The target is a BAH domain-containing protein from Fabeae, possibly just one domain of it: MVKRWRGGWVRERRRRPPFSSVHRRASRPRSTSNTNYITPDSGSAAFNFTSQEGGTLSRITMTMIIEEEPKTVEFKWGIKRGKGGKKGNMQFYESFTLNGVDYALFDTVYIKNGAQPEPHIGKIIKIWKTPSEKSRKIKVQRFVRPCEISKLLTGIKIYYNELFLTCGDCTELATINPLESITGKCNVVCISKDSRNPQPSDVAFRKASFVFYRYFDVGQRKIVDEVDDKIAGIDVKNFFNKTA

The starting design is a 71-residue minibinder: SEILTPEEVEQLKQQGYAVFAAELKELEERMRTGGGEEREEAERQYRLVQRQIIAFQAMLRELHRAALEAQ

Predicted complex (target, then binder):
Amino acid sequence: MVKRWRGGWVRERRRRPPFSSVHRRASRPRSTSNTNYITPDSGSAAFNFTSQEGGTLSRITMTMIIEEEPKTVEFKWGIKRGKGGKKGNMQFYESFTLNGVDYALFDTVYIKNGAQPEPHIGKIIKIWKTPSEKSRKIKVQRFVRPCEISKLLTGIKIYYNELFLTCGDCTELATINPLESITGKCNVVCISKDSRNPQPSDVAFRKASFVFYRYFDVGQRKIVDEVDDKIAGIDVKNFFNKTA
Amino acid sequence: SEILTPEEVEQLKQQGYAVFAAELKELEERMRTGGGEEREEAERQYRLVQRQIIAFQAMLRELHRAALEAQ
Repeated sequence: MVKRWRGGWVRERRRRPPFSSVHRRASRPRSTSNTNYITPDSGSAAFNFTSQEGGTLSRITMTMIIEEEPKTVEFKWGIKRGKGGKKGNMQFYESFTLNGVDYALFDTVYIKNGAQPEPHIGKIIKIWKTPSEKSRKIKVQRFVRPCEISKLLTGIKIYYNELFLTCGDCTELATINPLESITGKCNVVCISKDSRNPQPSDVAFRKASFVFYRYFDVGQRKIVDEVDDKIAGIDVKNFFNKTA
Repeated sequence: SEILTPEEVEQLKQQGYAVFAAELKELEERMRTGGGEEREEAERQYRLVQRQIIAFQAMLRELHRAALEAQ
């Protein structure tokens, strides 16, 4: 049994005969809530943690509940940005709506990663369609997770939720994706002391899903602490925090 | 203690990711081989699992924060 605790997560003490004989989580005498619901944002999910004393429960049982079921893909183009491509046949946009969520240039998003459960994370830097195929495309500047560059991190202290923004020649990690590969918005806060970066409040830092203040130079394959005025031809201000 | 340790949070992460990876793999096969209503249902379930993964990651971050504060 898992639980929601005010201000944190706790293990539920299982254990009433009408309930189950499997158990896994810590709980208090007041473990009045048997609910395993977690409500991170507009969706909700619950995870069951089952631990059993004396006998070993060798796994954690997970049950997911979403308050709203996704429908078929719903899509609407937003503000046009101009045309491009060799024959002016690509229509660029500043925004779109996908499955009821509004997205814009320089939003940070989760991108599906094939069958891997851990999505890619990237910042949208281009949005367009090609009329001949009616395909919807985005180009994203990737963030990399520590596990993607672990050899470069030996002996380096990192935050639990740290990412590294790709820079340098980014063609290898700035990827073109189907727009529909977006699985949600991602809250990434820059904590760099760079004078060009608006400094986050303590609240913004604590609410961040991820943080970054260092970069991964793709071409040199090394971590750098500073970046020039542009990354991949994009003004670096678009990668820093937005002004209040 | 009612707070998971960082090691327990990591164990939970690995176990959850294994479940999600298996589900995504099954759904991708159904989307590749299925047609009509079966394919559409598999696609809907695939999007649902991806939303579940995002929620699971948010839970892991909260658990890790709590573990660090308990030190």

The binder lays two helices across a site made of strands and loops. The target's strands offer hydrophobic side chains, including F49, I60, M62, M64, I66 and Y110. Its loops supply an acidic stretch around E69, a proline-rich segment from K112 to P119, and Y160. Each round mutates the best binder so far, the incumbent. The structures and binding effects described here may be plausible, but all are computed, not measured.

Round 1: What does L4->M + F20->R do?

Result: A predicted loss. The binder's loop residue L4 has no stable contact, while F20 in helix 1 grazes target M62 and P117. A charge may suit that nonpolar spot poorly, but the variant cannot be placed reliably enough to tell.

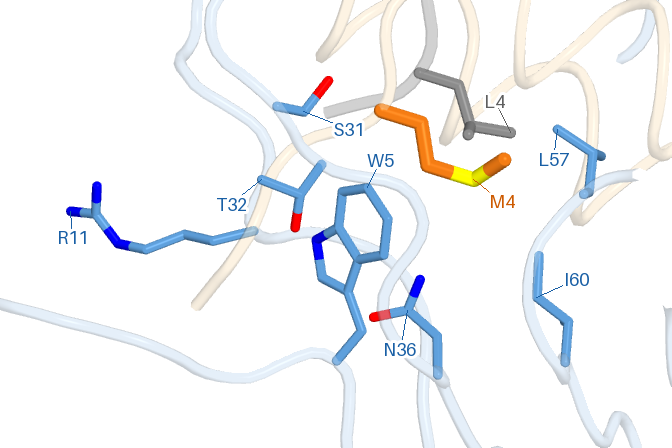
L4->M with target residues including L57 and I60; the old side chain is gray, the new one orange and the target's residues blue. The close-ups each come from a single predicted structure, whose polar contacts are dashed; only those that persist from model to model count as bonds in the text.

Round 2: What about removing a charge from helix 1 with E8->Q?

Result: Predicted binding is about the same, so the start remains the incumbent. Unlike the glutamate, the glutamine engages the target, hydrogen-bonding to S51 and touching E53. The binder also shifts and loses contact with target I60, which may offset this.

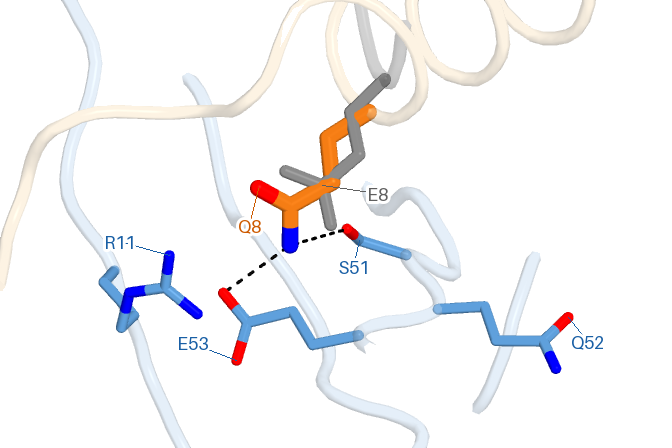
E8->Q with target R11, S51, Q52 and E53.

Round 3: How does H64->M, late in helix 2, fare?

Result: A large predicted gain, and M64 is carried forward. Both side chains rest against target Y160, but flexible, nonpolar methionine plausibly fits the aromatic ring better than polar histidine. The pose also moves, bringing binder R47 against target E69.

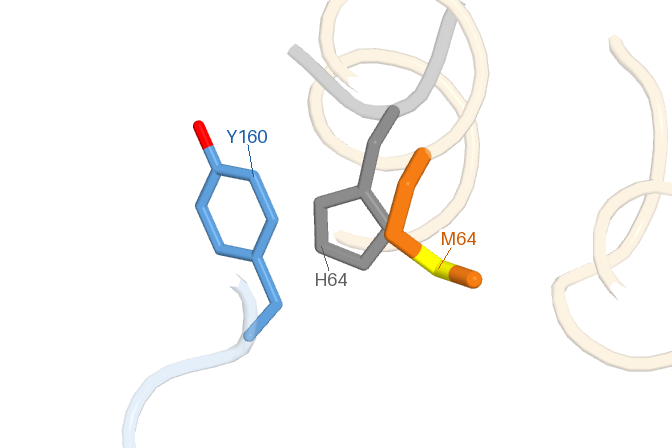
H64->M with target Y160.

Round 4: What happens when E28->R + L68->K adds positive charge to both helices?

Result: The variant underperforms badly in silico. Binder position 28 still touches target A115, but lysine gives up the contact L68 makes with target Y160, and binder K13 loses its salt bridge to target E118. Lost nonpolar packing and altered charge could both contribute.

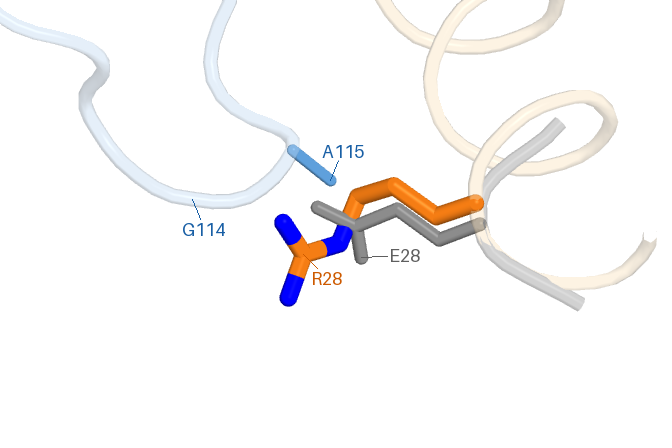
E28->R with target G114 and A115.

Round 5: What comes of Q15->H + R51->D?

Result: Predicted binding is much weaker. In helix 2, binder R51 forms a salt bridge with target E69 and a hydrogen bond to the backbone of E67. Aspartate pairs with target K3 instead and sits near the like charge of E68, while binder R44 lets go of that loop. Repulsion is a likely cause, though histidine, now against target F49, may play a part.

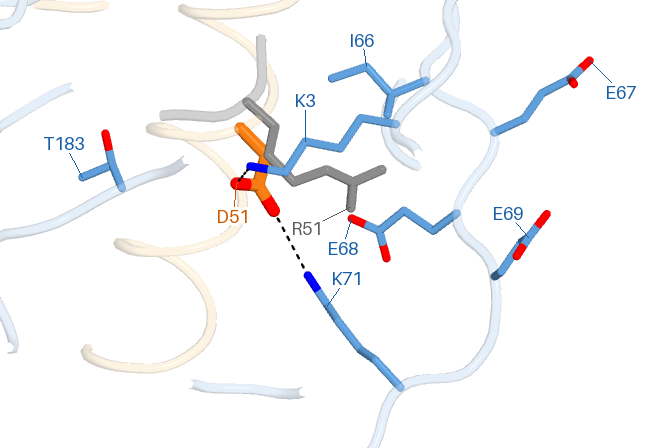
R51->D with target K3, I66 and the acidic E67, E68 and E69.

Round 6: How does an aromatic ring from L68->F compare?

Result: It underperforms in silico. Leucine lies against target Y160, whereas phenylalanine, in a shifted pose, only brushes target W5 and W9. Side-chain shape appears to matter here as well as hydrophobicity.

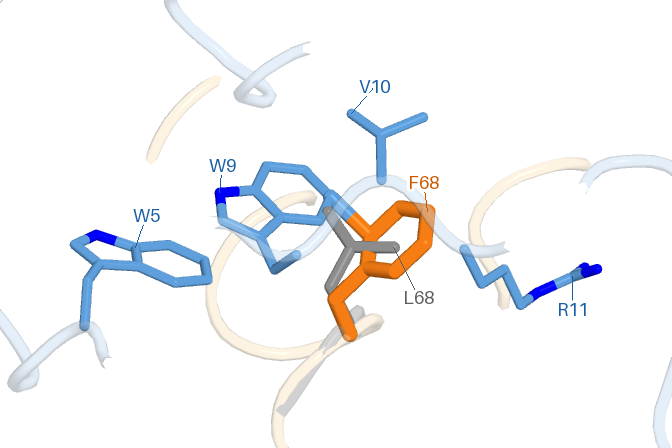
L68->F with target W5, W9, V10 and R11, the old binder overlaid on the new pose.

Round 7: What if two side chains shrink, with Q15->S + M64->G?

Result: A large predicted loss. Binder Q15 only skims the target, but M64 packs against target Y160. Glycine removes that side chain and tends to destabilize helices, a reasonable explanation, although the variant has no trustworthy pose to check it against.

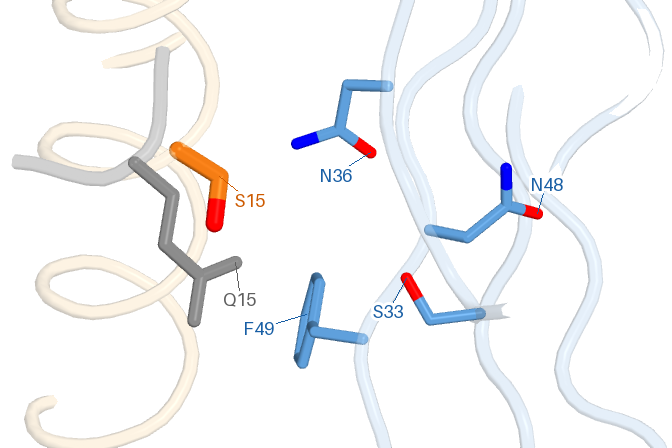
Q15->S with target S33, N36, N48 and F49.

Round 8: What does Q45->I + R61->N do in helix 2?

Result: A draw in silico, and the incumbent stays. Isoleucine keeps the glutamine's contact with target P40. Asparagine retains the arginine's hydrogen bond to the backbone of target S209 and leans on Y160 instead of F210, so both replacements seem to cover similar ground.

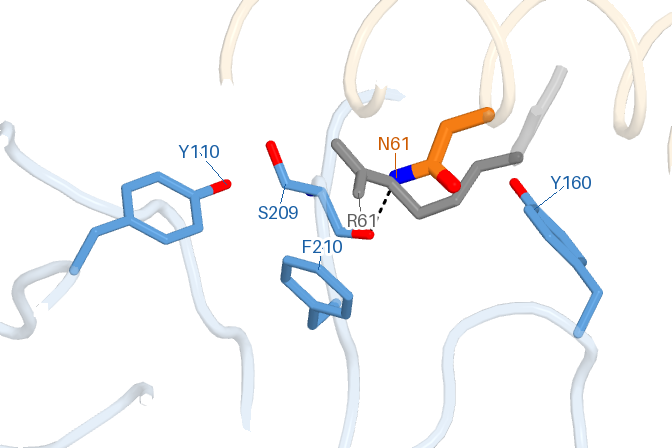
R61->N with target Y110, Y160, S209 and F210.

Round 9: How about Y17->H + L24->F in helix 1?

Result: Predicted binding is weaker. Binder Y17 lies on target P117 and hydrogen-bonds to E118, and histidine keeps only the proline contact. Binder position 24 moves from target A115 to P117. Losing hold of target E118, including its salt bridge with binder K13, may be the cost.

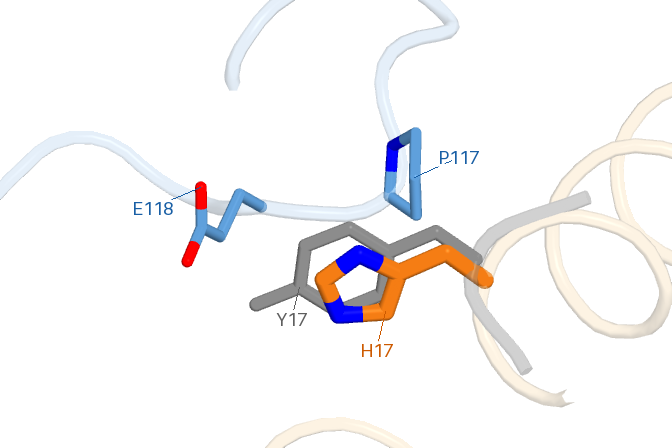
Y17->H with target P117 and E118.

Round 10: Where does I54->Q + R65->V land?

Result: Little predicted change, and neither mutation is kept. In helix 2, glutamine trades the isoleucine's packing against target Y110 for hydrogen bonds to T183. Valine loses the arginine's hydrogen bonds to target Y160 and R206. The new bonds may balance the losses.

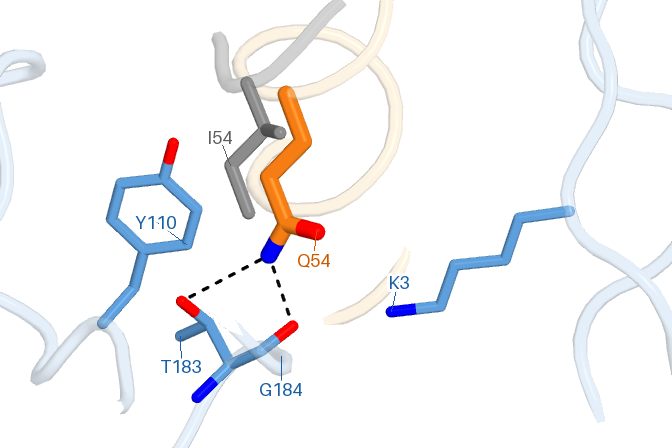
I54->Q with target K3, Y110, T183 and G184.

Round 11: What is the effect of Q11->R + R47->K?

Result: The pair underperforms by a wide margin in silico. Binder position 11 touches target F49 either way. Binder R47, in helix 2, forms a salt bridge with target E69 and hydrogen bonds to the backbone of P70 and K71. Lysine keeps none of these, and binder R44 detaches too. Arginine's branched tip probably supplies a hydrogen-bonding geometry that charge alone cannot.

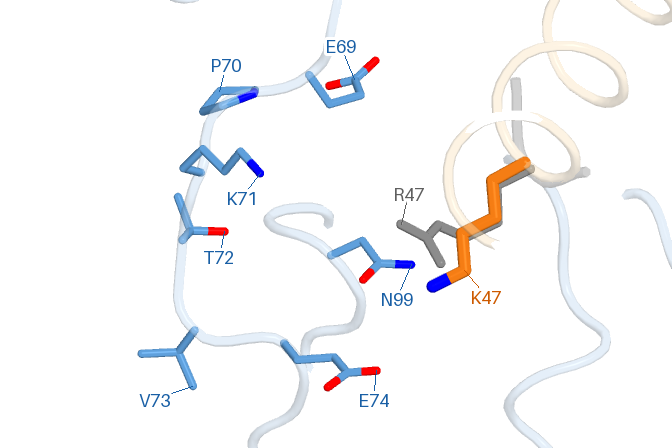
R47->K with the target's E69 to E74 stretch and N99.

Round 12: What follows from E8->I + Q57->H?

Result: Much weaker predicted binding. In the incumbent, E8 touches target F49, while isoleucine finds no lasting partner. In helix 2, Q57 lightly meets target Y110, R145 and P117 to P119, but histidine only grazes E118. The pose shifts, yet these modest contacts do not explain so large a drop.

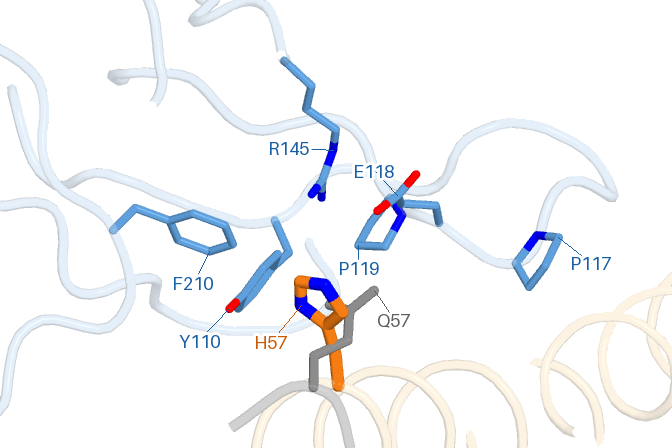
Q57->H with target Y110, P117, E118, P119, R145 and F210.

Round 13: How do the rings of Q15->Y + V49->F fare?

Result: They bring a predicted loss. Tyrosine turns loose contacts into packing against target F49 and a hydrogen bond to the backbone of N48. Binder position 49, in helix 2, switches from target P40 to F19. The added bulk may be what shifts the binder, parting its A21 from target P117.

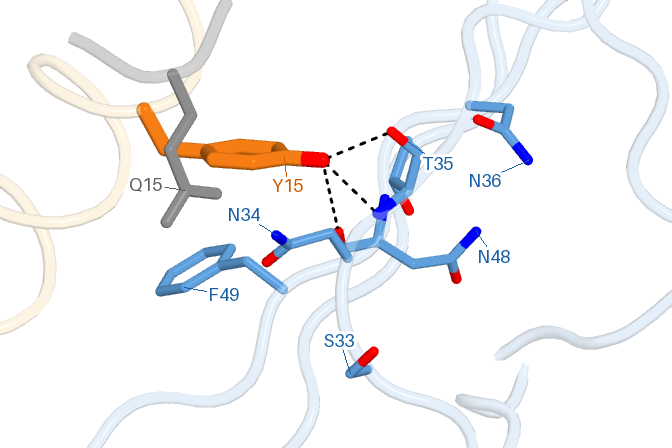
Q15->Y with target residues including N36, N48 and F49.

Round 14: What does E8->K + E23->D do in helix 1?

Result: This variant underperforms in silico. Lysine leaves target F49 for a salt bridge with E53, but sits near the target's positive R11. The shorter aspartate loses the contact binder E23 makes with target I38. Either could count against the shifted pose.

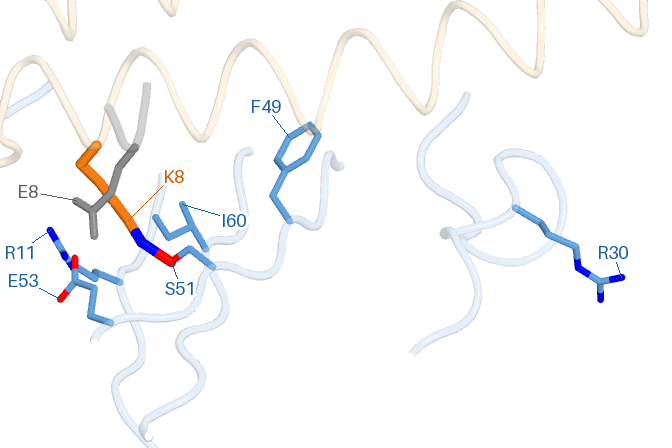
E8->K with target residues including R11, F49 and E53.

Round 15: What about E8->Q + R51->K?

Result: The pair outperforms the incumbent in silico, and both are kept. Glutamine exchanges contact with target F49 for a hydrogen bond to the backbone of G55, as binder L4 moves onto target F49. Lysine preserves the salt bridge to target E69 without the arginine's other contacts. E8->Q alone is neutral in round 2, but on a different background, so the credit cannot be divided.

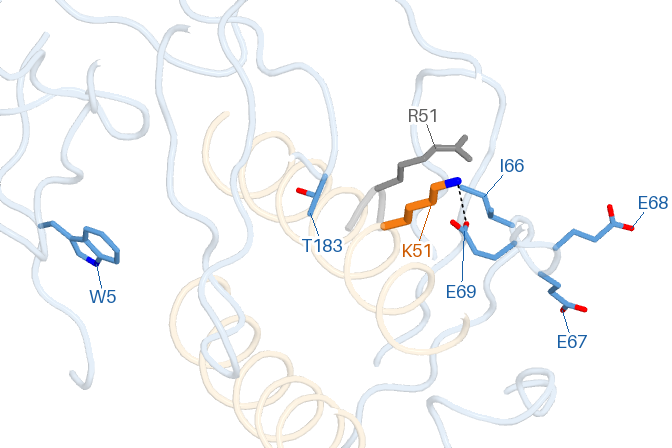
R51->K with target residues including I66, E67, E68 and E69.

Round 16: How does Q50->M + L63->R in helix 2 compare?

Result: Predicted binding is stronger, making this the new incumbent. Methionine keeps the glutamine's contact with target T183 and adds P119, a good chemical match for a nonpolar chain. Binder position 63 has no stable contact before or after. The extra packing is a plausible cause, but the pose shifts and neither mutation is tested alone.

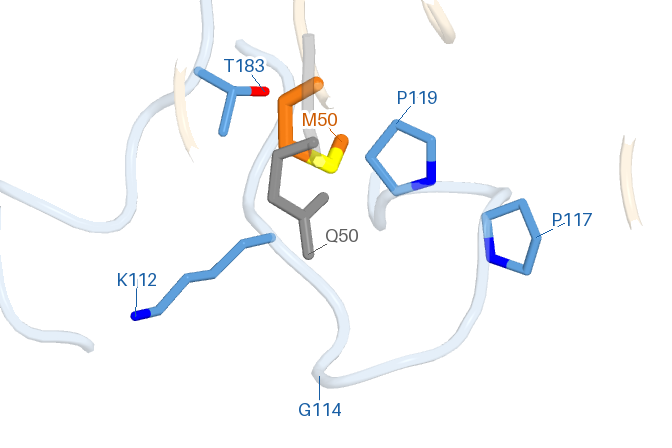
Q50->M with target K112, G114, P117, P119 and T183.

Round 17: What happens with E28->A + Y46->D?

Result: Predicted binding holds about level, and the incumbent stays. Alanine loses the glutamate's hydrogen bond to the backbone of target A115. In helix 2, aspartate replaces the tyrosine's packing against target K112 and backbone bond to G114 with a salt bridge to K112, which may compensate.

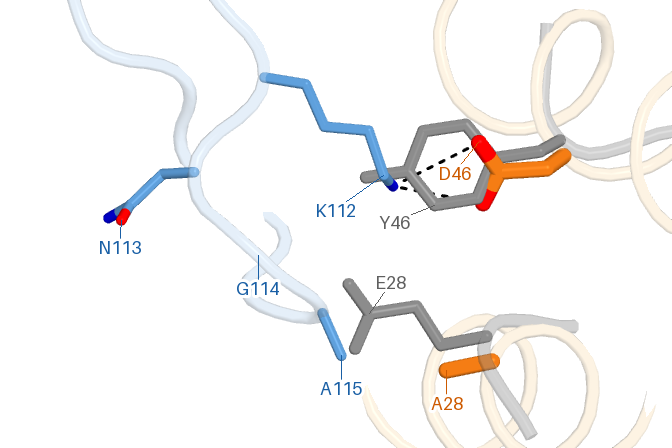
Y46->D + E28->A with target K112, N113, G114 and A115.

The best design overall comes from round 16. It carries E8->Q + Q50->M + R51->K + L63->R + H64->M, has a confidently modelled interface, and far outperforms the start in silico.

Its sequence is: SEILTPEQVEQLKQQGYAVFAAELKELEERMRTGGGEEREEAERQYRLVMKQIIAFQAMLRERMRAALEAQ

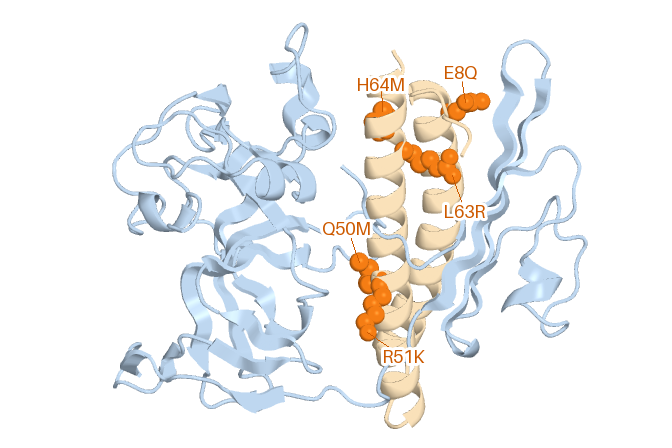
The final complex, with the target pale blue, the binder pale orange and side chains that differ from the start as orange spheres.

So what does this target want? The predictions favor nonpolar, nonaromatic side chains against target Y160: methionine at binder position 64, the only gain traced to a single mutation, and leucine at 68. At the acidic loop around target E69, they favor positive charge, with binder arginines at 44 and 47 and lysine or arginine at 51. Along target P117 to P119, they favor a hydrogen-bonding tyrosine at binder position 17 and methionine at 50. These loop preferences rest on modelled contacts and paired mutations, so they are less certain.

Binder positions 45, 46, 54, 61 and 65 appear more forgiving in the pairs tried. The predictions argue against glycine at 64, lysine or phenylalanine at 68, an acid at 51, histidine at 17, and added rings at 15 and 49 together. They also caution against lysine at 47, where keeping the charge does not keep the modelled hydrogen bonds to the target's backbone.